# Mutating a minibinder against 6-pyruvoyl tetrahydrobiopterin synthase

Target, 6-pyruvoyl tetrahydrobiopterin synthase from Thermoprotei: MKVCVDNVTFEASHYTPVNGVPQLHGHTFTVALCVEGSLNEYFMVIDFLKLREIVEGVVERYRYSLIVPRNDLGSLNIVGPFKVKLAVIDYPYATAEALAISMLEELTTIFKSLNMKFKITLKVMEGKHSSAEVSSDLSQLTSSPP

Starting minibinder: VEVERDEDGTVYASFDEHGVNVEFRQEPDGSIHTIITPAPNARFDKEWFRLLREQKIAFEDALRQ

Modelled complex:
């Protein structure tokens, strides 16, 4: 049984190489999460409102941020009459693929803490013209090493 | 990466490394999608991300030819 939450959006900036040169730019990112698993005693995989709350919680740290690889932090110099919010990721490039994987790992931690062993599929759309999708079957994952 | 084209103009390529399957797809409208299917307990390390970047660049270059 499959339950999906889609059209969760956030605005953020990132930079990725374009013709070998990193270009700072922004998108509206659109996130969709599907979970697949057994029905509970109320004939539901998971309450839809709870699923949406989980997705919104994961998205919040990226909203209105600059998404930055950790190794780039020492190179940043941002000055202006505005608040700077950074969303740090542990991958070398802040691509849609890296965002999808980063969010999937955050979701995996949440679902494991809830003892929910779903198959999850996360899709991140970058504007209208590209997407990255990643899936994981949480019933077949082992715990992270200490 | 080797690309395949079908009759409707969809372009595909795939690779499987470090326990992770990746498919790149360009739809006829020009949109590009990456589908990532890891084996259980696969990990996304620094070398895998470098490989992903290299393969995606190669895919995009093939689209321009």

The binder's fourth strand pairs with the target's His129–Ser135 stretch. Its helix lies against target Tyr91, Pro92, Tyr93, Ala98 and Ile101, while binder Thr34 and Lys56 make a hydrogen bond and a salt bridge, respectively, to target Glu97. All structures and binding effects here are computed, not measured.

## Ile35Phe/Phe44Ser

Q: What is the net effect of Ile35Phe/Phe44Ser on binding?

A: No net effect is predicted. Phe35 on the pairing strand packs against target Glu133, which isoleucine only grazes. In the loop, little Ser44 gives up target Ile101, but binder Pro40 moves onto it, perhaps compensating.

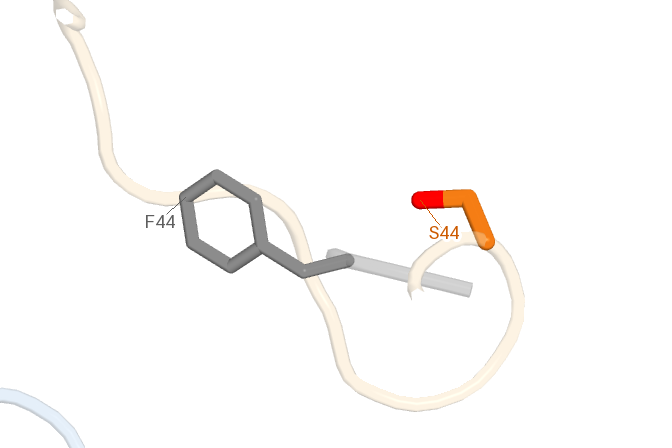
Phe44Ser, with the old binder overlaid on the new pose and no target residue near enough to draw (old side chains are gray, new ones orange, and target residues blue where shown). The close-ups each come from a single predicted structure, whose polar contacts are dashed; the text goes by what most predictions agree on, which may be fewer bonds.

## Thr34Leu/Pro38Gly/Leu52Thr

Q: What does Thr34Leu/Pro38Gly/Leu52Thr do to affinity?

A: It lowers predicted affinity sharply, leaving no reliable pose. Leu34 lacks the hydroxyl that bonds to target Glu97, Gly38 loses the ring resting on target Ser135, and Thr52 shortens a helix side chain touching Glu97. Any could contribute.

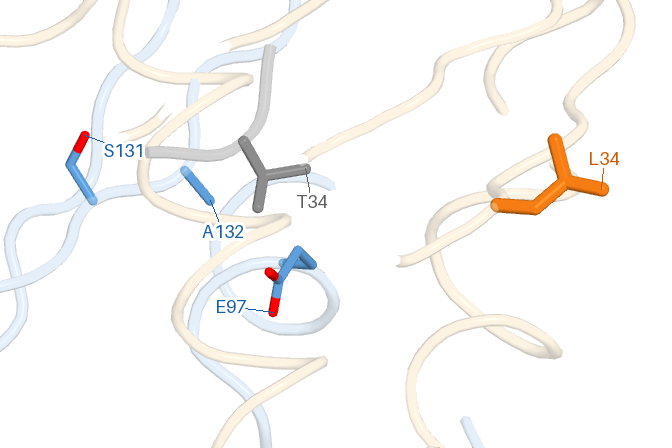
Thr34Leu overlaid on the earlier pose, with target Glu97, Ser131 and Ala132.

## Asn41His/Phe44Trp

Q: What's the binding outcome of Asn41His/Phe44Trp?

A: No meaningful shift is predicted. Trp44 keeps the loop against target Ile101 and adds a hydrogen bond to target Glu105, while His41 loses asparagine's bond to the backbone of target Thr142. The two may cancel.

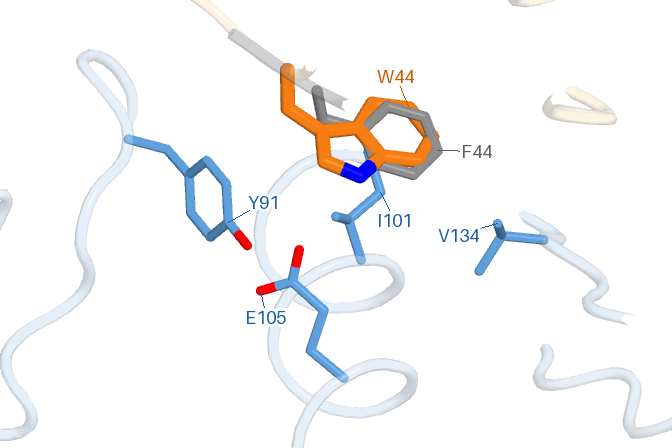
Phe44Trp with target Tyr91, Ile101, Glu105 and Val134.

## Lys46Asp/Trp48Phe/Arg50Ile

Q: Suppose Lys46Asp/Trp48Phe/Arg50Ile is introduced. What happens to binding?

A: It is expected to improve, and this variant becomes the running best. Two previously idle helix positions engage: Asp46 meets target Pro92 and Ile50 meets target Tyr93. Shorter side chains may settle better against these rings, offsetting Phe48's fainter contact with target Ile101.

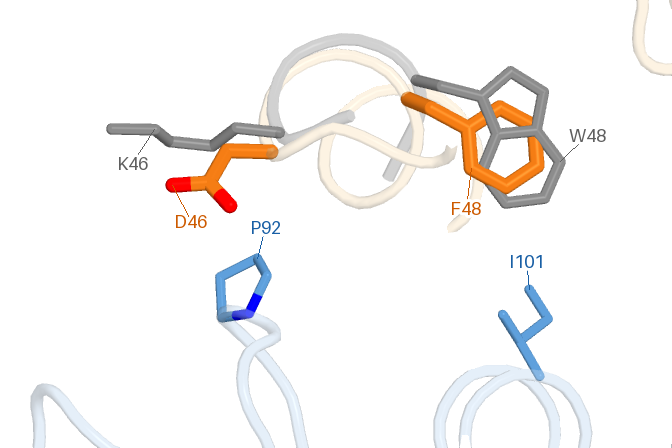
Trp48Phe and Lys46Asp with target Pro92 and Ile101.

## His33Gln/Ile50Leu/Arg53Phe

Q: Does His33Gln/Ile50Leu/Arg53Phe help or damage binding?

A: Predicted binding suffers. Leu50 keeps target Tyr93, and Phe53 spreads from that ring onto target Pro17 and Thr95. On the strand, however, Gln33 loses histidine's hydrogen bond to target Ser131, which may matter more than the added packing.

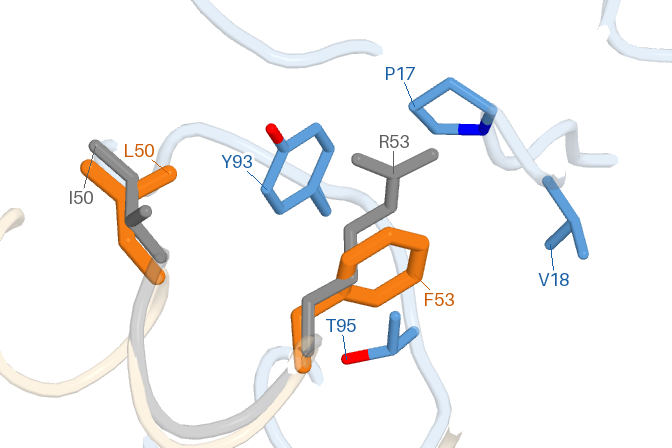
Arg53Phe and Ile50Leu with target Pro17, Val18, Tyr93 and Thr95.

## Thr34Val/Pro38Ala/Phe44Leu

Q: What is the net effect of Thr34Val/Pro38Ala/Phe44Leu?

A: A large predicted loss, with the binder's placement uncertain. Val34 has threonine's shape but cannot hydrogen-bond to target Glu97. Ala38 and Leu44 remove rings that touch target Ser135 and Ile101, so the blame cannot be assigned.

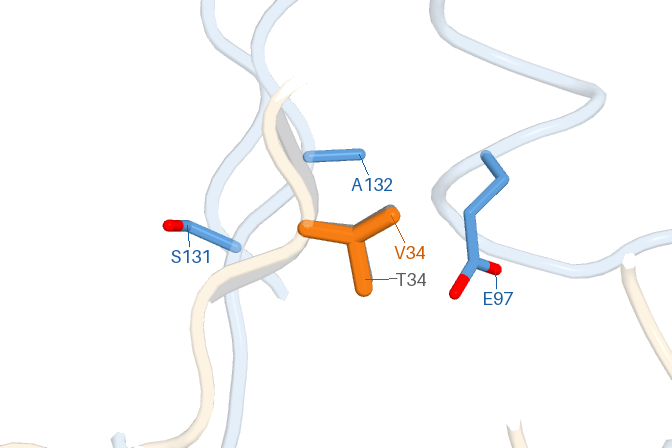
Thr34Val with target Glu97, Ser131 and Ala132.

## Ile32Val/Ile35Leu/Asp46Lys

Q: What does Ile32Val/Ile35Leu/Asp46Lys do to affinity?

A: It lowers it in the model. Val32 preserves the backbone bonds to target His129 and Ser131, and Leu35 still just brushes target Glu133. The helix seems the likelier cause: Lys46 scarcely reaches target Pro92, and binder Ile50 leaves target Tyr93.

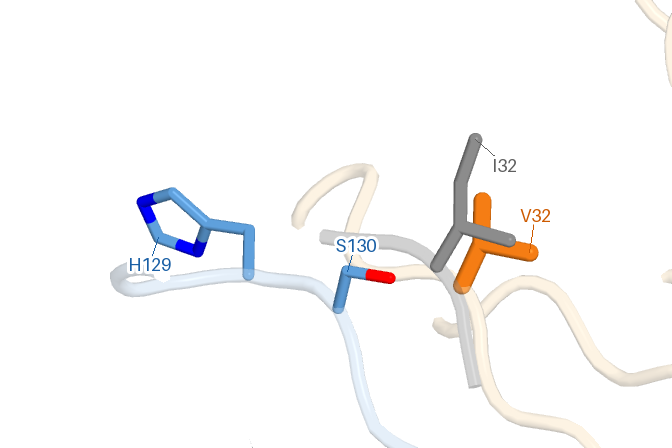
Ile32Val with target His129 and Ser130.

## Ala13Leu/Glu27Asn

Q: What's the binding outcome of Ala13Leu/Glu27Asn?

A: A predicted improvement, so both mutations join the running best. The contacts don't explain it: these positions, on the second and third strands, stay off the target, and binder Ile50 even loses target Tyr93. Leucine may help fill the binder's own core.

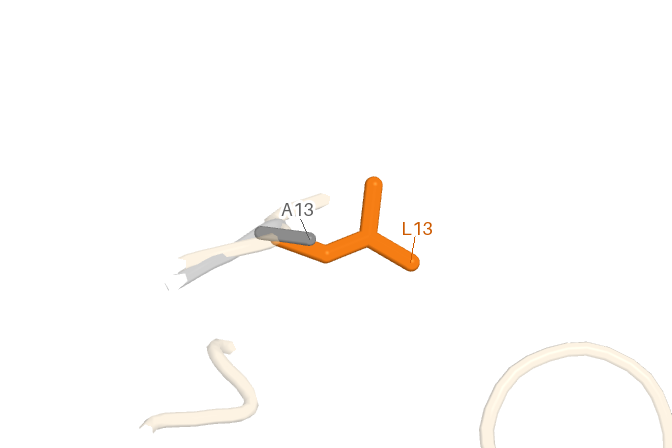
Ala13Leu, with no target residue near enough to draw.

## Thr10Asn/Gln55Arg

Q: Suppose Thr10Asn/Gln55Arg is introduced. What happens to binding?

A: Probably little change, by the prediction. Neither strand position 10 nor helix position 55 holds the target before or after, although binder Ser31 picks up target His129.

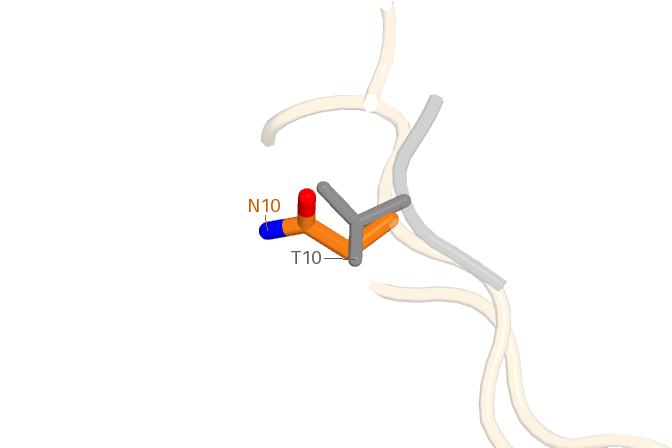
Thr10Asn, with no target residue near enough to draw.

## Leu13Ala/Phe48Trp

Q: Does Leu13Ala/Phe48Trp help or damage binding?

A: Computed binding suffers. Trp48 covers target Ile101 more fully and binder His33 gains packing, but binder Pro38 and Pro40 leave target Ser135 and Gln140. Losing Leu13, away from the interface, may unsettle the binder's sheet.

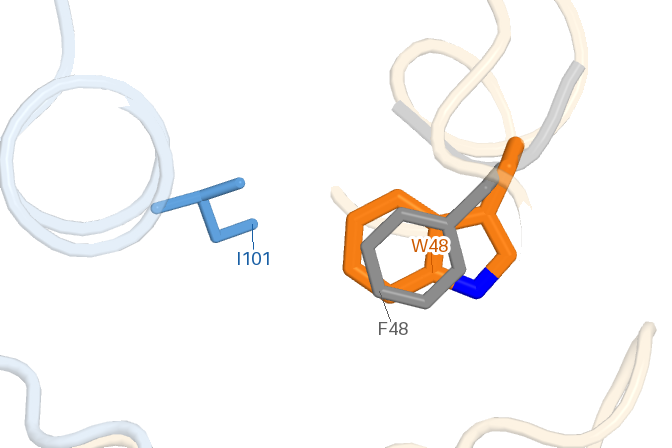
Phe48Trp with target Ile101.

## Leu13Ala/Thr37Asp

Q: What is the net effect of Leu13Ala/Thr37Asp?

A: A predicted net loss. Asp37, a poor strand former, drops threonine's light touch on target Ser135. Binder Pro38 again leaves Ser135 as binder His33 gains packing, which points toward the shared Leu13Ala mutation.

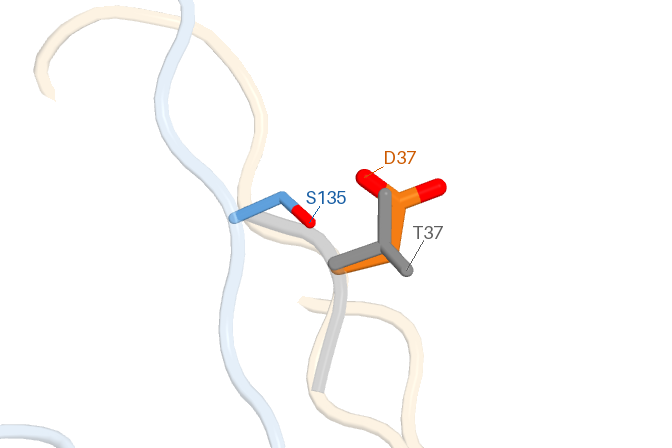
Thr37Asp with target Ser135.

## Asp16Pro/Leu51Arg/Asp61Ala

Q: What does Asp16Pro/Leu51Arg/Asp61Ala do to affinity?

A: It raises predicted affinity, and all three mutations are kept. None contacts the target steadily, yet binder Ser31 now meets target His129, and binder His33 packs against target Lys123 and Ser131. Proline may stiffen its loop and alanine steady the helix, indirectly improving the fit.

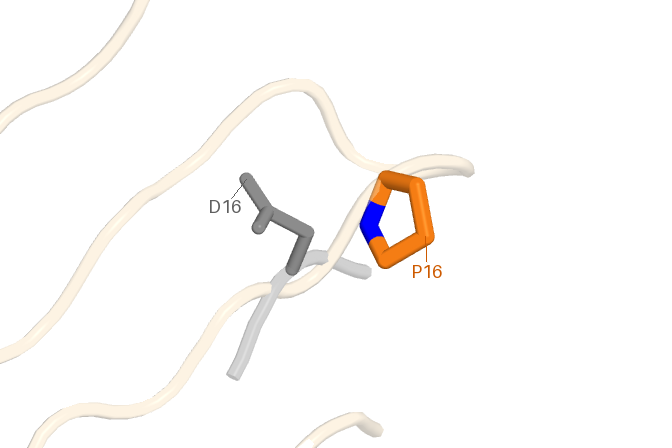
Asp16Pro, with the old binder overlaid on the new pose and no target residue near enough to draw.

## Phe49Tyr/Arg53Val

Q: What's the binding outcome of Phe49Tyr/Arg53Val?

A: An improvement in the model, making this the running best. Tyr49 occupies the same pocket of target Tyr91, Pro92, Ala98 and Ile101, and Val53 keeps target Pro17 and Tyr93. Binder Phe48 now presses on Ile101. Compact valine may suit those rings better than flexible, charged arginine.

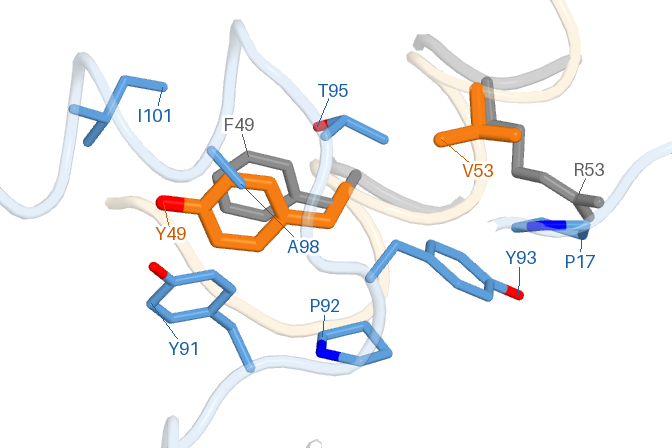
Phe49Tyr and Arg53Val with target Pro17, Tyr91, Pro92, Tyr93, Ala98 and Ile101.

## Phe44Asn/Phe48His/Ile57Leu

Q: Suppose Phe44Asn/Phe48His/Ile57Leu is introduced. What happens to binding?

A: It is expected to weaken greatly, and no dependable pose emerges. Both phenylalanines on target Ile101 turn polar, while Leu57 alters a marginal contact with target Pro17. Ser44 was tolerated earlier, so stripping both hydrophobic partners from Ile101 may be the trouble.

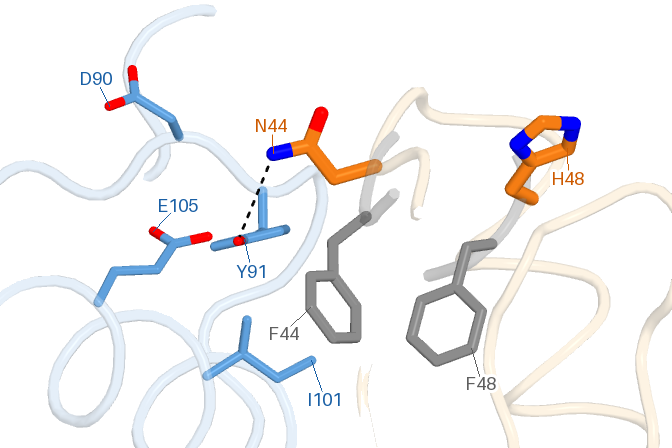
Phe44Asn and Phe48His with target Asp90, Tyr91, Ile101 and Glu105.

## Leu13Ala/Tyr49Phe/Val53Arg

Q: Does Leu13Ala/Tyr49Phe/Val53Arg help or damage binding?

A: Predicted binding suffers. Phe49 and Arg53 keep the same target neighbors, but binder Phe48 slips off target Ile101. This mirrors the earlier gain, though removing Leu13 may also contribute.

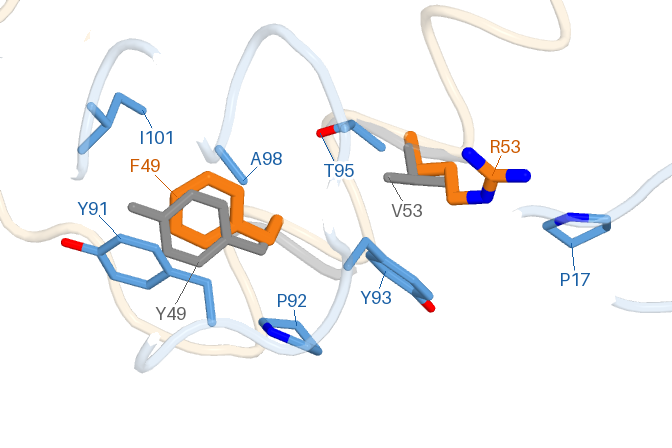
Tyr49Phe and Val53Arg with target Pro17, Tyr91, Pro92, Tyr93, Ala98 and Ile101.

## Ile36Trp/Phe44Lys/Ile50Thr

Q: What is the net effect of Ile36Trp/Phe44Lys/Ile50Thr?

A: A large computed loss, without a trustworthy pose. Binder Ile36 fits among target Glu97, Ile101 and Val134, where tryptophan is plausibly too bulky. Lys44 and Thr50 also replace hydrophobic partners of target Ile101 and Tyr93.

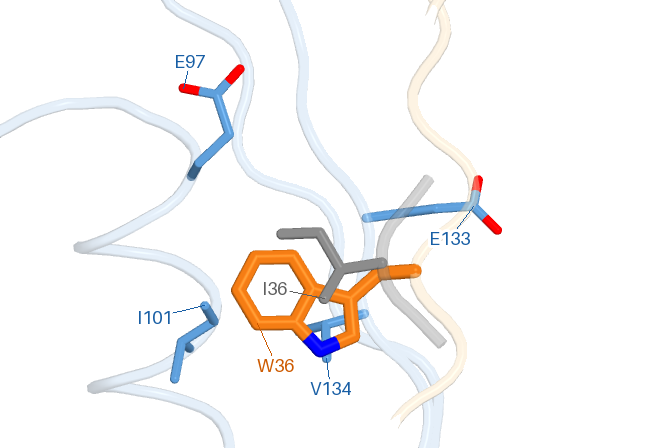
Ile36Trp overlaid on the earlier pose, with target Glu97, Ile101, Glu133 and Val134.

## His33Thr/Thr34Val/Tyr49Phe

Q: What does His33Thr/Thr34Val/Tyr49Phe do to affinity?

A: It lowers predicted affinity. Thr33 still bonds to target Ser131 but loses histidine's reach to target Lys123, Ala132 and Glu133. Val34 keeps the backbone pairing but forfeits the hydrogen bond to target Glu97. Phe49 stays in its pocket, while binder Phe48 again leaves target Ile101. The pose survives, so Val34 alone need not abolish it.

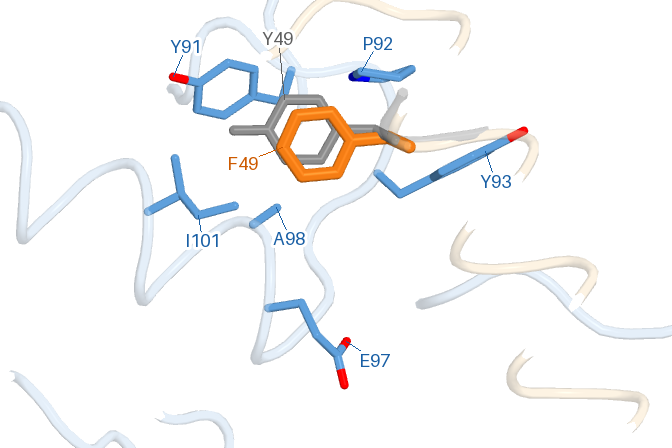
Tyr49Phe with target Tyr91, Pro92, Tyr93, Glu97, Ala98 and Ile101.

## What this target wants

The best design overall is the Phe49Tyr/Arg53Val variant, which also carries Lys46Asp/Trp48Phe/Arg50Ile, Ala13Leu/Glu27Asn and Asp16Pro/Leu51Arg/Asp61Ala. It ranks far above the start in predicted binding, with a confidently modelled interface.

Final sequence: VEVERDEDGTVYLSFPEHGVNVEFRQNPDGSIHTIITPAPNARFDDEFYIRLVEQKIAFEAALRQ

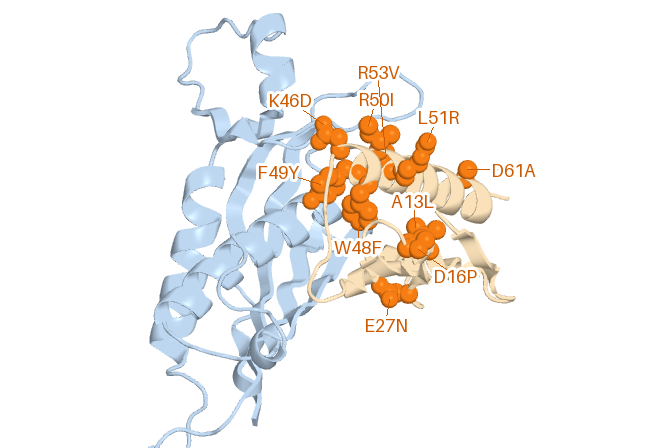
The final complex, with the target pale blue, the binder pale orange and side chains changed from the start as orange spheres.

The predictions favor a binder strand paired with target His129–Ser135. It carries His33 to reach target Ser131 and Glu133, Thr34 to hydrogen-bond with target Glu97, a moderately sized hydrophobic Ile36, and Pro38 against target Val134 and Ser135. Binder Lys56 adds a salt bridge to Glu97.

On the binder's helix, they favor aromatic Tyr49 in the pocket between target Tyr91 and Ile101, short Asp46 at target Pro92, and branched Ile50 and Val53 at target Tyr93. Binder Phe44 and Phe48 cover Ile101, and Leu13 seems to help from outside the interface.

They disfavor variants that remove the hydroxyl at binder position 34, replace His33 or Pro38, enlarge Ile36, shrink Leu13, or make both 44 and 48 polar. Since these mutations all come in groups, each individual preference remains an inference.